# Side-chain changes in a minibinder for a PqqD family protein

The target was a PqqD family protein from an Alphaproteobacteria bacterium.

Target sequence: MALLRRNPDMTVTTLEDGTFVVDPSTQAIFYLDTLAGGVWTALAEPMSAADLEALLLDAFPDRPRDTIIADLTALLRSMTERGLLLTSSD

Starting binder sequence: SKSALERIREFAKEEAKEESSEKDRKNLIEIYIHAYFAFKLSKESVKEFTTEGLSEEAKKFFKSLPEERQVKIASKTIRQIKKQ

Modelled complex:
Amino acid sequence: MALLRRNPDMTVTTLEDGTFVVDPSTQAIFYLDTLAGGVWTALAEPMSAADLEALLLDAFPDRPRDTIIADLTALLRSMTERGLLLTSSD
Amino acid sequence: SKSALERIREFAKEEAKEESSEKDRKNLIEIYIHAYFAFKLSKESVKEFTTEGLSEEAKKFFKSLPEERQVKIASKTIRQIKKQ
Repeated sequence: MALLRRNPDMTVTTLEDGTFVVDPSTQAIFYLDTLAGGVWTALAEPMSAADLEALLLDAFPDRPRDTIIADLTALLRSMTERGLLLTSSD
Repeated sequence: SKSALERIREFAKEEAKEESSEKDRKNLIEIYIHAYFAFKLSKESVKEFTTEGLSEEAKKFFKSLPEERQVKIASKTIRQIKKQ
């Protein structure tokens, strides 16, 4: 039941080559590729991991389902561990 | 094949042999930072640009830049990697 959302403290710059996110507390700079950038875009509103999974499975019907799920799971863990995404119980 | 990082590092080394202006020195530091980023970037969907292993001079230079300049350097590195 947890919702994921963007960390609002991040500074975001979207360029032709992708999305760049800066954490002002650490000065860390992150680049988000197409998949991560897509997840970031979808999270303009809070979404559960299950909602994101459904979105990606619908968007990529010709990719192996197990691959999409594994890639998304690893990506969400990485983004949360780096503080790019926050979790909430509501 | 030989990495783009190794070619850039060799170029910067050759340029450093010659006495150069302060502008040329700053340009060489920026080239070094690009090569370092290209070497350290992961293949994951989220790539972090770390300054951890940069020389103290290069680290100080990079951290002194405005955020938009730091992002511009990072963006140029991504563009170069994508061309390969």

All structures and binding outcomes here are predictions drawn from modeled interfaces, not measurements.

1. With Val46Ile/Lys47Tyr/Lys60Glu, the binder was expected to bind less tightly than the starting design, which remained the reference. On the binder's strand, Val46 had packed against target Phe30, Leu32 and Arg82, while Lys47 paired backbone to backbone with target Tyr31. Lys60 had no steady contact. The variant could not be placed reliably on the target, so its new contacts were unknown.

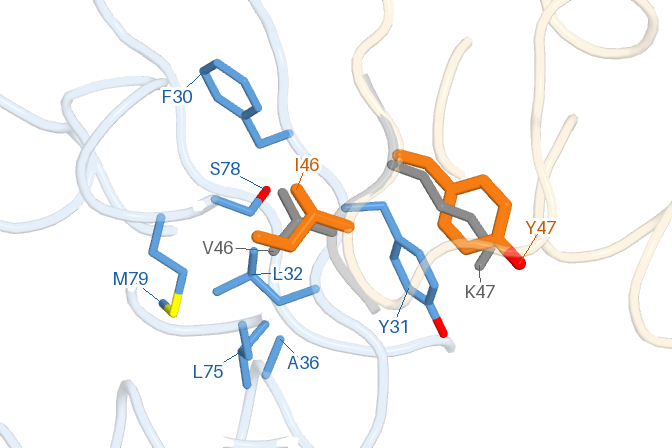
Val46Ile and Lys47Tyr near target Phe30, Tyr31 and Leu32, with old side chains gray, new ones orange and target residues blue. Throughout, dashed lines are the polar contacts of just the one model drawn; the discussion ignores those that don't recur across predictions.

2. Glu44Asp/Val46Glu/Glu67Ala was classified as strongly affinity-reducing in the prediction. Binder Glu44 had reached from a loop to form a salt bridge with target Arg82, and Glu67, on helix 4, had lain against target Thr11 and Val22. No dependable complex emerged. A shorter acid at 44 and a charge in the hydrophobic site of Val46 were both plausible liabilities.

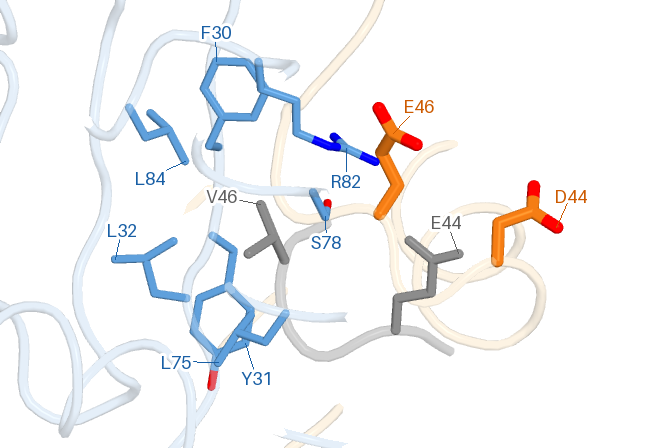
Val46Glu and Glu44Asp, laid onto the earlier design's pose, near target Phe30, Leu32 and Arg82.

3. Modeled alone, Ala74Trp appeared to enhance binding greatly, and this variant became the reference. On binder helix 4, alanine had touched only target Phe20, whereas tryptophan also reached Tyr31. Binder Phe39 gained packing on that tyrosine and Arg79 a salt bridge to target Glu16, although Phe49 and Phe62 lost some packing. The broad indole ring probably covered the target's aromatic patch more fully.

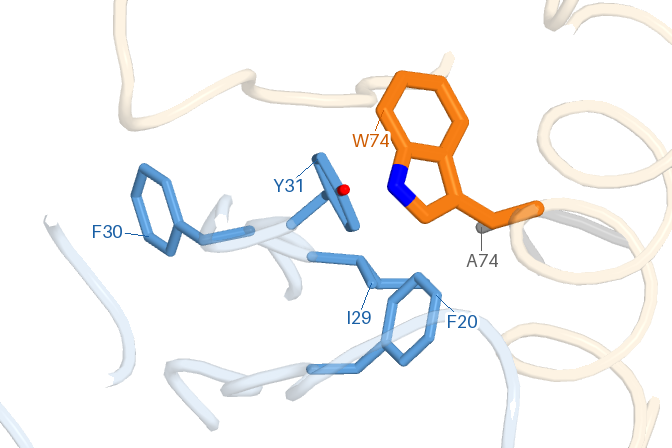
Ala74Trp beside target Phe20, Ile29 and Tyr31.

4. With Phe39Tyr/Ser45Asp/Phe49Glu, the binder was expected to bind far less tightly, and its placement became uncertain. Binder Phe39, on helix 2, had packed on target Tyr31, loop residue Ser45 had hydrogen-bonded to target Asp33, and Phe49 had paired with the backbone of target Ile29. Asp45 may have been repelled by Asp33, and Glu49 would have brought charge to a nonpolar surface.

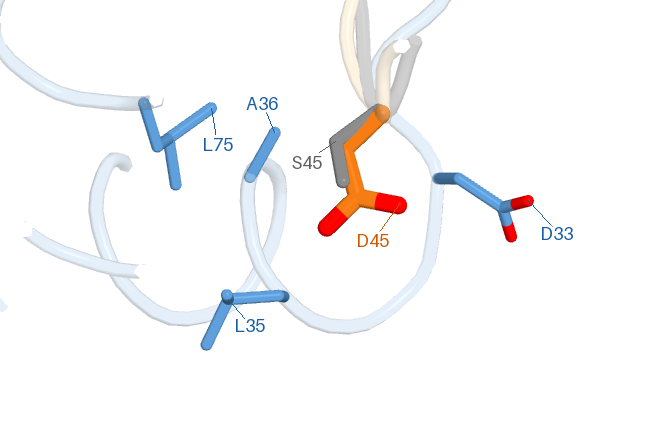
Ser45Asp near target Asp33, Leu35 and Ala36.

5. Val71Ile was predicted to be affinity-reducing and was set aside. Both side chains packed from binder helix 4 onto target Phe20 and Ile29, so the extra carbon found no new partner. Binder Lys72 lost target Leu15, and Lys82 traded a hydrogen bond with target Tyr31 for one with the Asp17 backbone. These shifts did not clearly explain the decline.

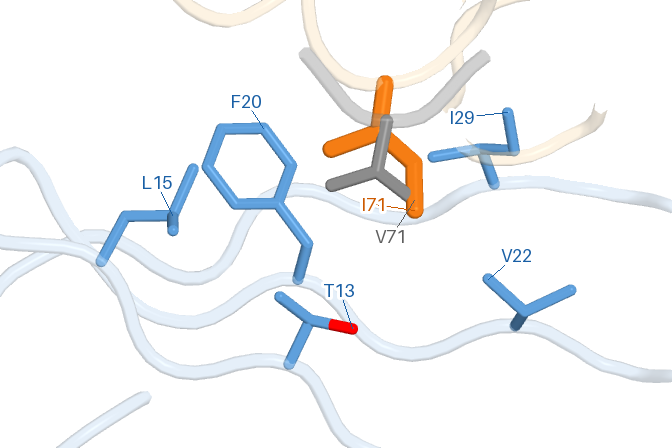
Val71Ile among target Leu15, Phe20 and Ile29.

6. The next model combined Ile8Phe/Glu22Asp/Val71Ile, which appeared to enhance binding and became the reference. Binder Ile71 now added target Val22 to its contacts, Trp74 gained packing and a hydrogen bond with target Ile29, and Thr50 reached target Ala28. Positions 8 and 22, in binder helices 1 and 2, had no steady target contact before or after. Since Ile71 alone had been unfavorable, they may have acted indirectly, through the fold.

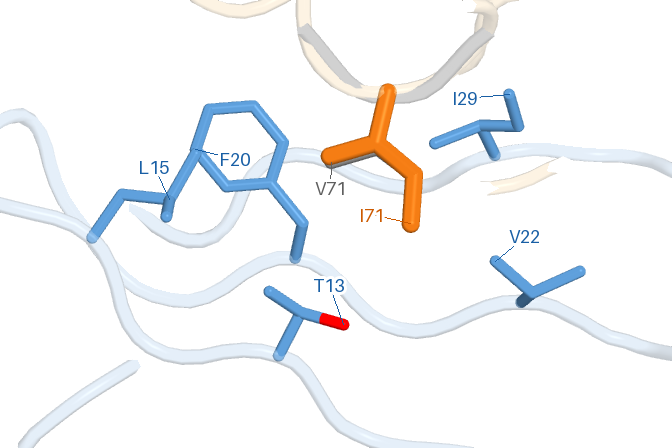
Val71Ile among target Phe20, Val22 and Ile29.

7. With Glu44Leu/Glu48Pro/Phe49Val, the binder was expected to bind much less tightly. Both binder glutamates had formed salt bridges with target Arg82, and both bridges disappeared, along with the hydrogen bond from Glu44 to target Ser78. Leu44 only grazed target Asp33, Pro48 retained target Phe30, and Val49 kept the backbone pairing while packing on target Phe20 and Ile29. The lost charge pairs and a proline within the strand were likely costs.

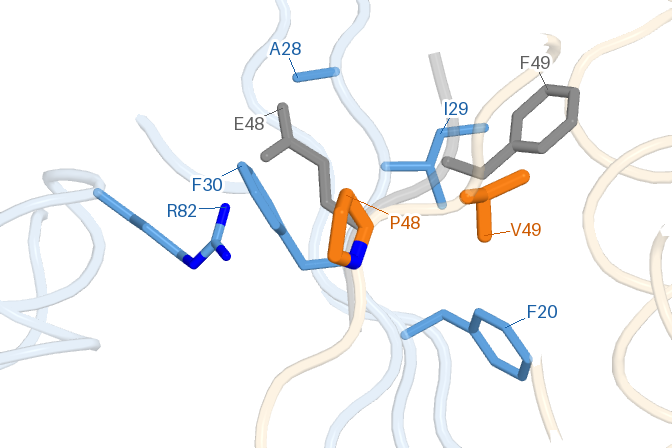
Glu48Pro and Phe49Val near target Ile29, Phe30 and Arg82.

8. Phe39Ile/Val46Leu/Ile78Thr fell in the strongly affinity-reducing class of predictions. Binder Ile39 no longer reached target Tyr31, and the smaller, polar Thr78 on helix 4 kept Tyr31 but lost target Phe20. Leu46 stayed in its hydrophobic site, exchanging target Arg82 for Met79. Thinner cover over the two aromatic rings may have mattered, though the three changes could not be separated.

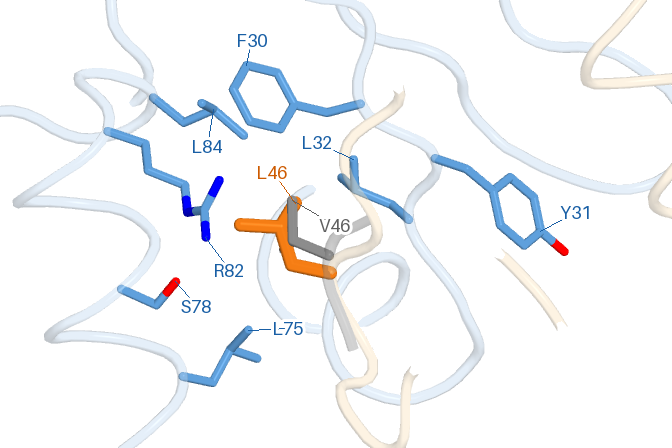
Val46Leu among target Phe30, Leu32, Arg82 and Leu84.

9. Lys47Tyr, modeled by itself, appeared to impair binding. Like the lysine, the tyrosine paired with the backbone of target Tyr31 and packed against that residue, but binder Phe39 lost its own contact there. The rigid ring perhaps competed for space that the flexible lysine had shared.

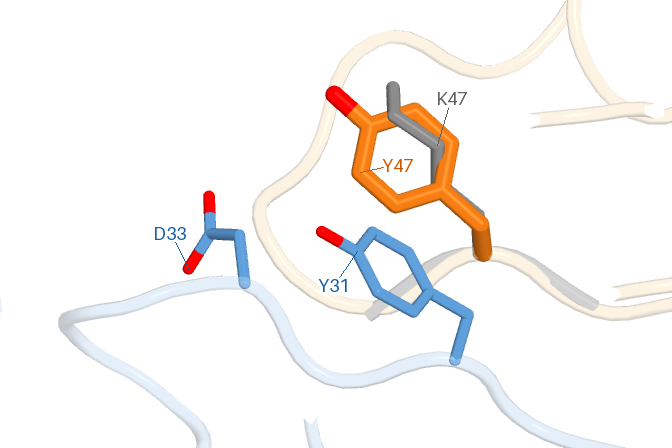
Lys47Tyr beside target Tyr31 and Asp33.

10. With Lys13Glu/Trp74Ala/Lys83Leu, the binder was expected to bind more tightly, and the variant became the reference. Ala74 kept only target Phe20, giving up Ile29 and Tyr31. Meanwhile binder Phe49 packed on target Ile29, Ile71 shifted from Ile29 to target Thr13, and Lys82 bonded to the backbone of target Asp17. Binder positions 13 and 83 made no steady contact in either form. Tryptophan was evidently dispensable in this background, but the contacts did not reveal which change brought the gain.

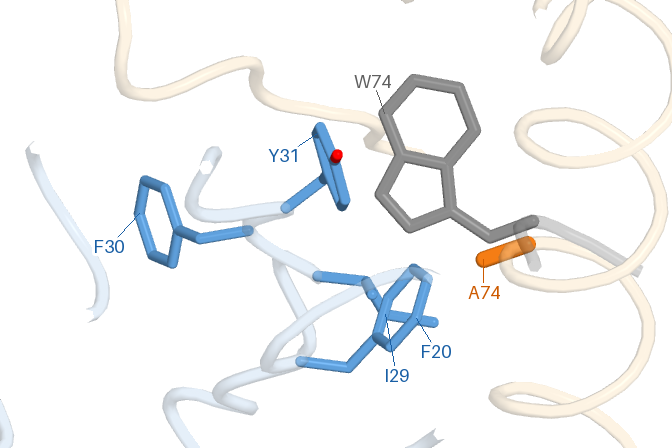
Trp74Ala beside target Phe20, Ile29 and Tyr31.

11. The computed classification of Phe39Ala/Ala74Glu/Lys82Arg was affinity-reducing. Binder Arg82, on helix 4, preserved the lysine's salt bridge to target Asp17 and its hydrogen bonds to Asp17 and Tyr31. However, Ala39 left Tyr31, Glu74 lay against target Phe20 and Ile29, and binder Ile78 lost Phe20. The poorer nonpolar packing seemed a likelier cause than the exchange of one base for another.

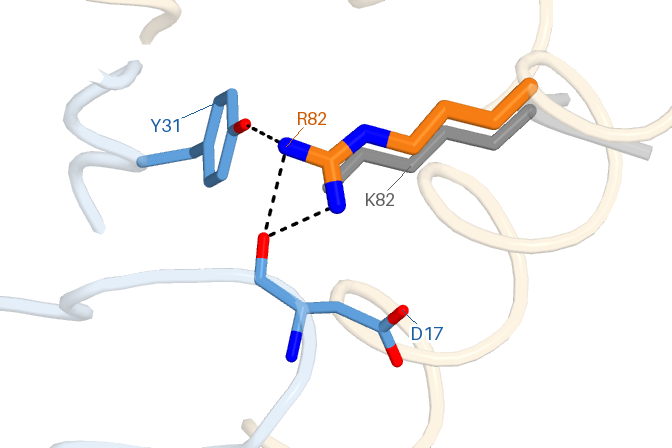
Lys82Arg beside target Asp17 and Tyr31.

12. In the model, Glu44Val/Glu48Trp/Phe62Trp appeared to impair binding severely. Binder Val44 made no steady contact, and Trp48 packed on target Phe30 and Arg82 with no charge to offer the arginine. On helix 3, Trp62 met target Gln27 and Ile29, where phenylalanine had only brushed Ile29. The added packing apparently could not replace the two salt bridges to Arg82.

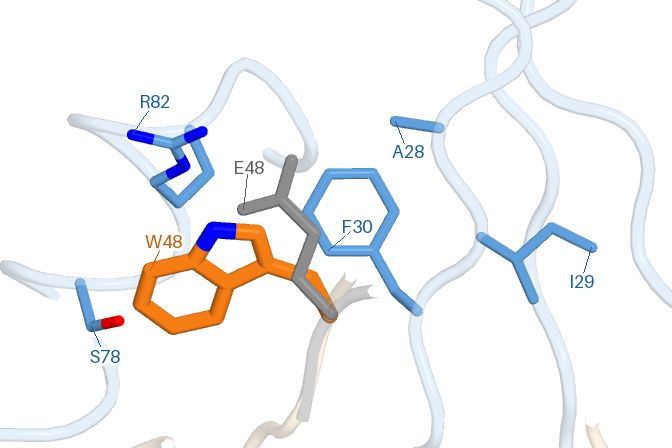
Glu48Trp near target Phe30 and Arg82.

13. With Glu48Asn/Phe49Gln/Lys82Thr, the binder was expected to bind far less tightly. Binder Asn48 kept target Phe30 but lost Ala28 and the salt bridge to Arg82. Gln49 preserved the backbone bond to target Ile29 without the packing, and Thr82 lost both target Asp17 and Tyr31. Backbone pairing thus seemed insufficient without the side chains that supported it.

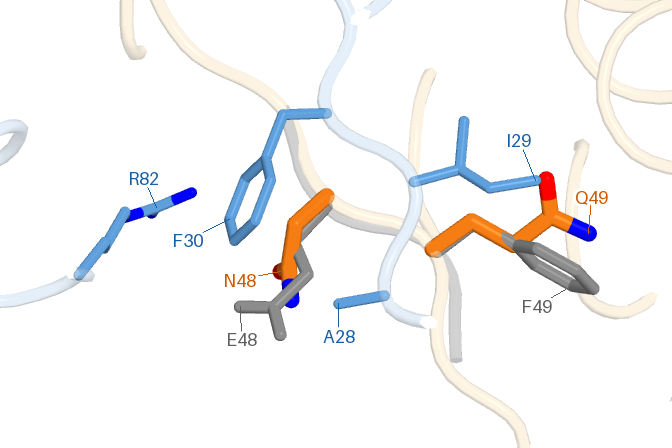
Glu48Asn and Phe49Gln near target Ile29, Phe30 and Arg82.

14. Glu13Arg/Ile71Val/Ile78Met was predicted to be affinity-neutral, and the reference stood. Binder Val71 kept target Thr13 and Phe20 while losing Val22, and Met78 covered target Phe20 and Tyr31 as isoleucine had. The charge reversal at binder position 13 lay outside the interface. Helix 4 seemed to tolerate modest exchanges among hydrophobic residues.

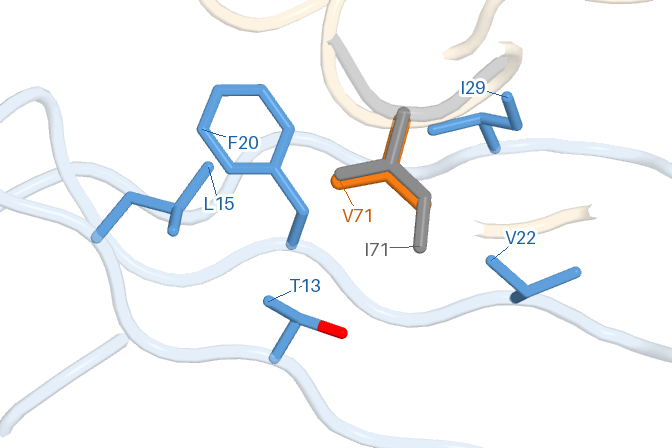
Ile71Val among target Thr13, Phe20 and Val22.

15. When Phe49Ser/Glu67Asp/Gln70Glu was modeled, it appeared to impair binding greatly, and no trustworthy arrangement was found. Binder Phe49 had both paired with and packed on target Ile29, whereas on helix 4 Glu67 had touched target Val22 and Gln70 had scarcely met Ile29. Loss of the phenyl ring was a reasonable suspect, since every variant replacing it had fared badly, though always alongside other changes.

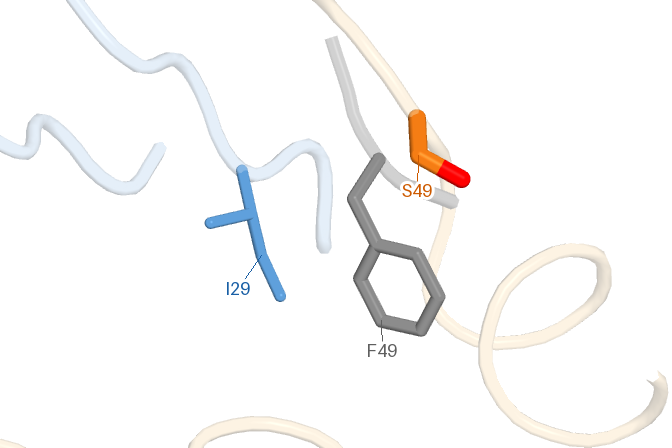
Phe49Ser beside target Ile29.

16. With Glu67Ala, the binder was expected to bind about as tightly, and the change was not kept. Alanine gave up the glutamate's packing on target Val22, so that contact probably contributed little. By inference, the changes at binder positions 44 and 46 were the likelier sources of the loss in variant 2.

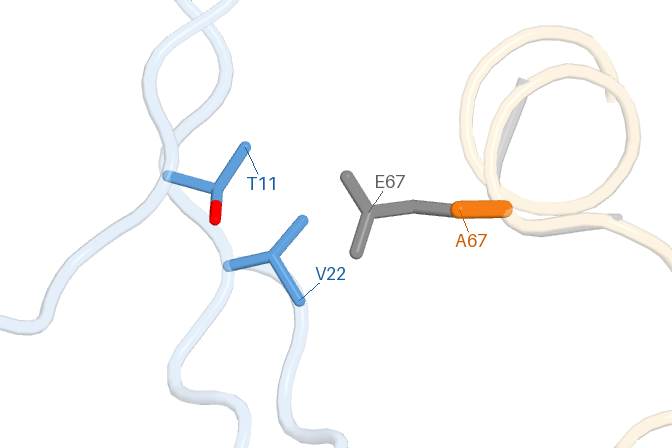
Glu67Ala near target Thr11 and Val22.

17. Ala74Glu alone was classified as affinity-reducing by the prediction. Glutamate extended the contact from target Phe20 to Ile29, while binder Glu44 lost its hydrogen bond to target Ser78. A carboxylate probably paid a desolvation cost on this nonpolar patch, which had accepted both alanine and tryptophan. The same change may have contributed to the decline in variant 11.

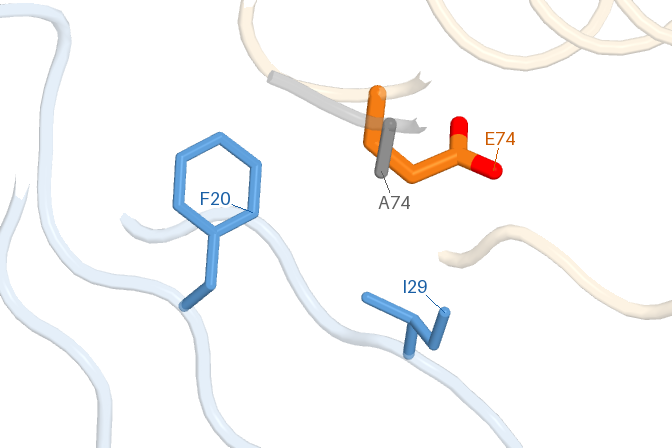
Ala74Glu beside target Phe20 and Ile29.

18. As modeled, Ser45His/Ala74Leu/Arg79Lys appeared to leave binding essentially unaffected and was not adopted. Binder His45 kept the hydrogen bonds to target Asp33 and added packing on Asp33 and Leu35. Leu74 added target Ile29, and Lys79 touched target Asp17 as arginine had. Binder Phe49, Ile71 and Ile78 each lost a packing contact, possibly offsetting the gains.

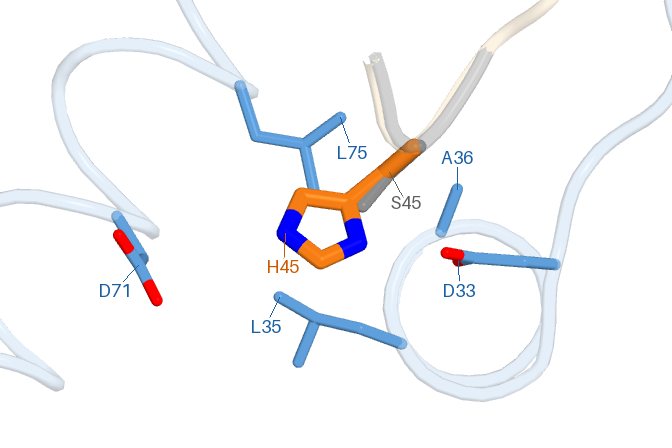
Ser45His near target Asp33, Leu35 and Ala36.

The best design overall was variant 10, predicted to bind far better than the start, with a confidently modeled interface. It carried Ile8Phe/Lys13Glu/Glu22Asp/Val71Ile/Lys83Leu, and position 74 had returned to alanine. Of these five residues only Ile71 touched the target steadily, so direct contacts explained little of the improvement.

Final binder sequence: SKSALERFREFAEEEAKEESSDKDRKNLIEIYIHAYFAFKLSKESVKEFTTEGLSEEAKKFFKSLPEERQIKIASKTIRQIKLQ

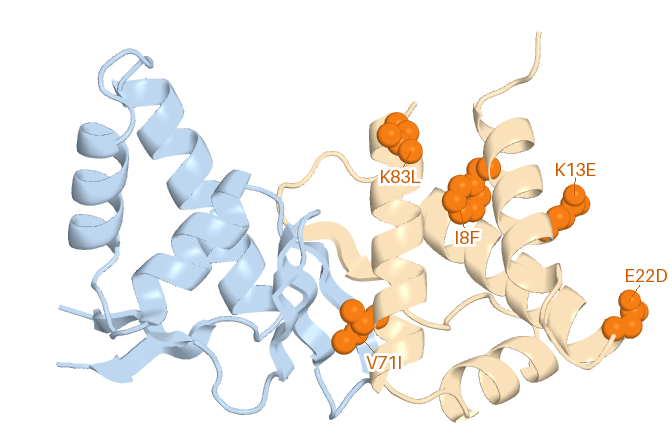
The final complex, with the target pale blue, the binder pale orange and side chains that differ from the start as orange spheres.

The predictions favored a binder whose residues 45, 47 and 49 paired with the backbone of target Asp33, Tyr31 and Ile29. Along this segment they favored valine at 46 against target Phe30 and Leu32, lysine over tyrosine at 47, and phenylalanine at 49, with serine or histidine accepted at 45. Binder Glu44 and Glu48 complemented target Arg82, and a basic residue at binder position 82 complemented target Asp17. Target Phe20 and Tyr31 were best covered by hydrophobic side chains: phenylalanine at binder position 39, isoleucine or valine at 71, alanine, leucine or tryptophan at 74 according to background, and isoleucine or methionine at 78. Binder Glu67 was dispensable.

The predictions disfavored removing the salt bridges, placing acids on the nonpolar surfaces or beside target Asp33, and shrinking the side chains that covered the aromatic patch at 39 and 78 or target Ile29 at 49. Most of these preferences were inferred from combined changes; among the unfavorable ones, only Lys47Tyr, Ala74Glu and the background-dependent Val71Ile were examined singly.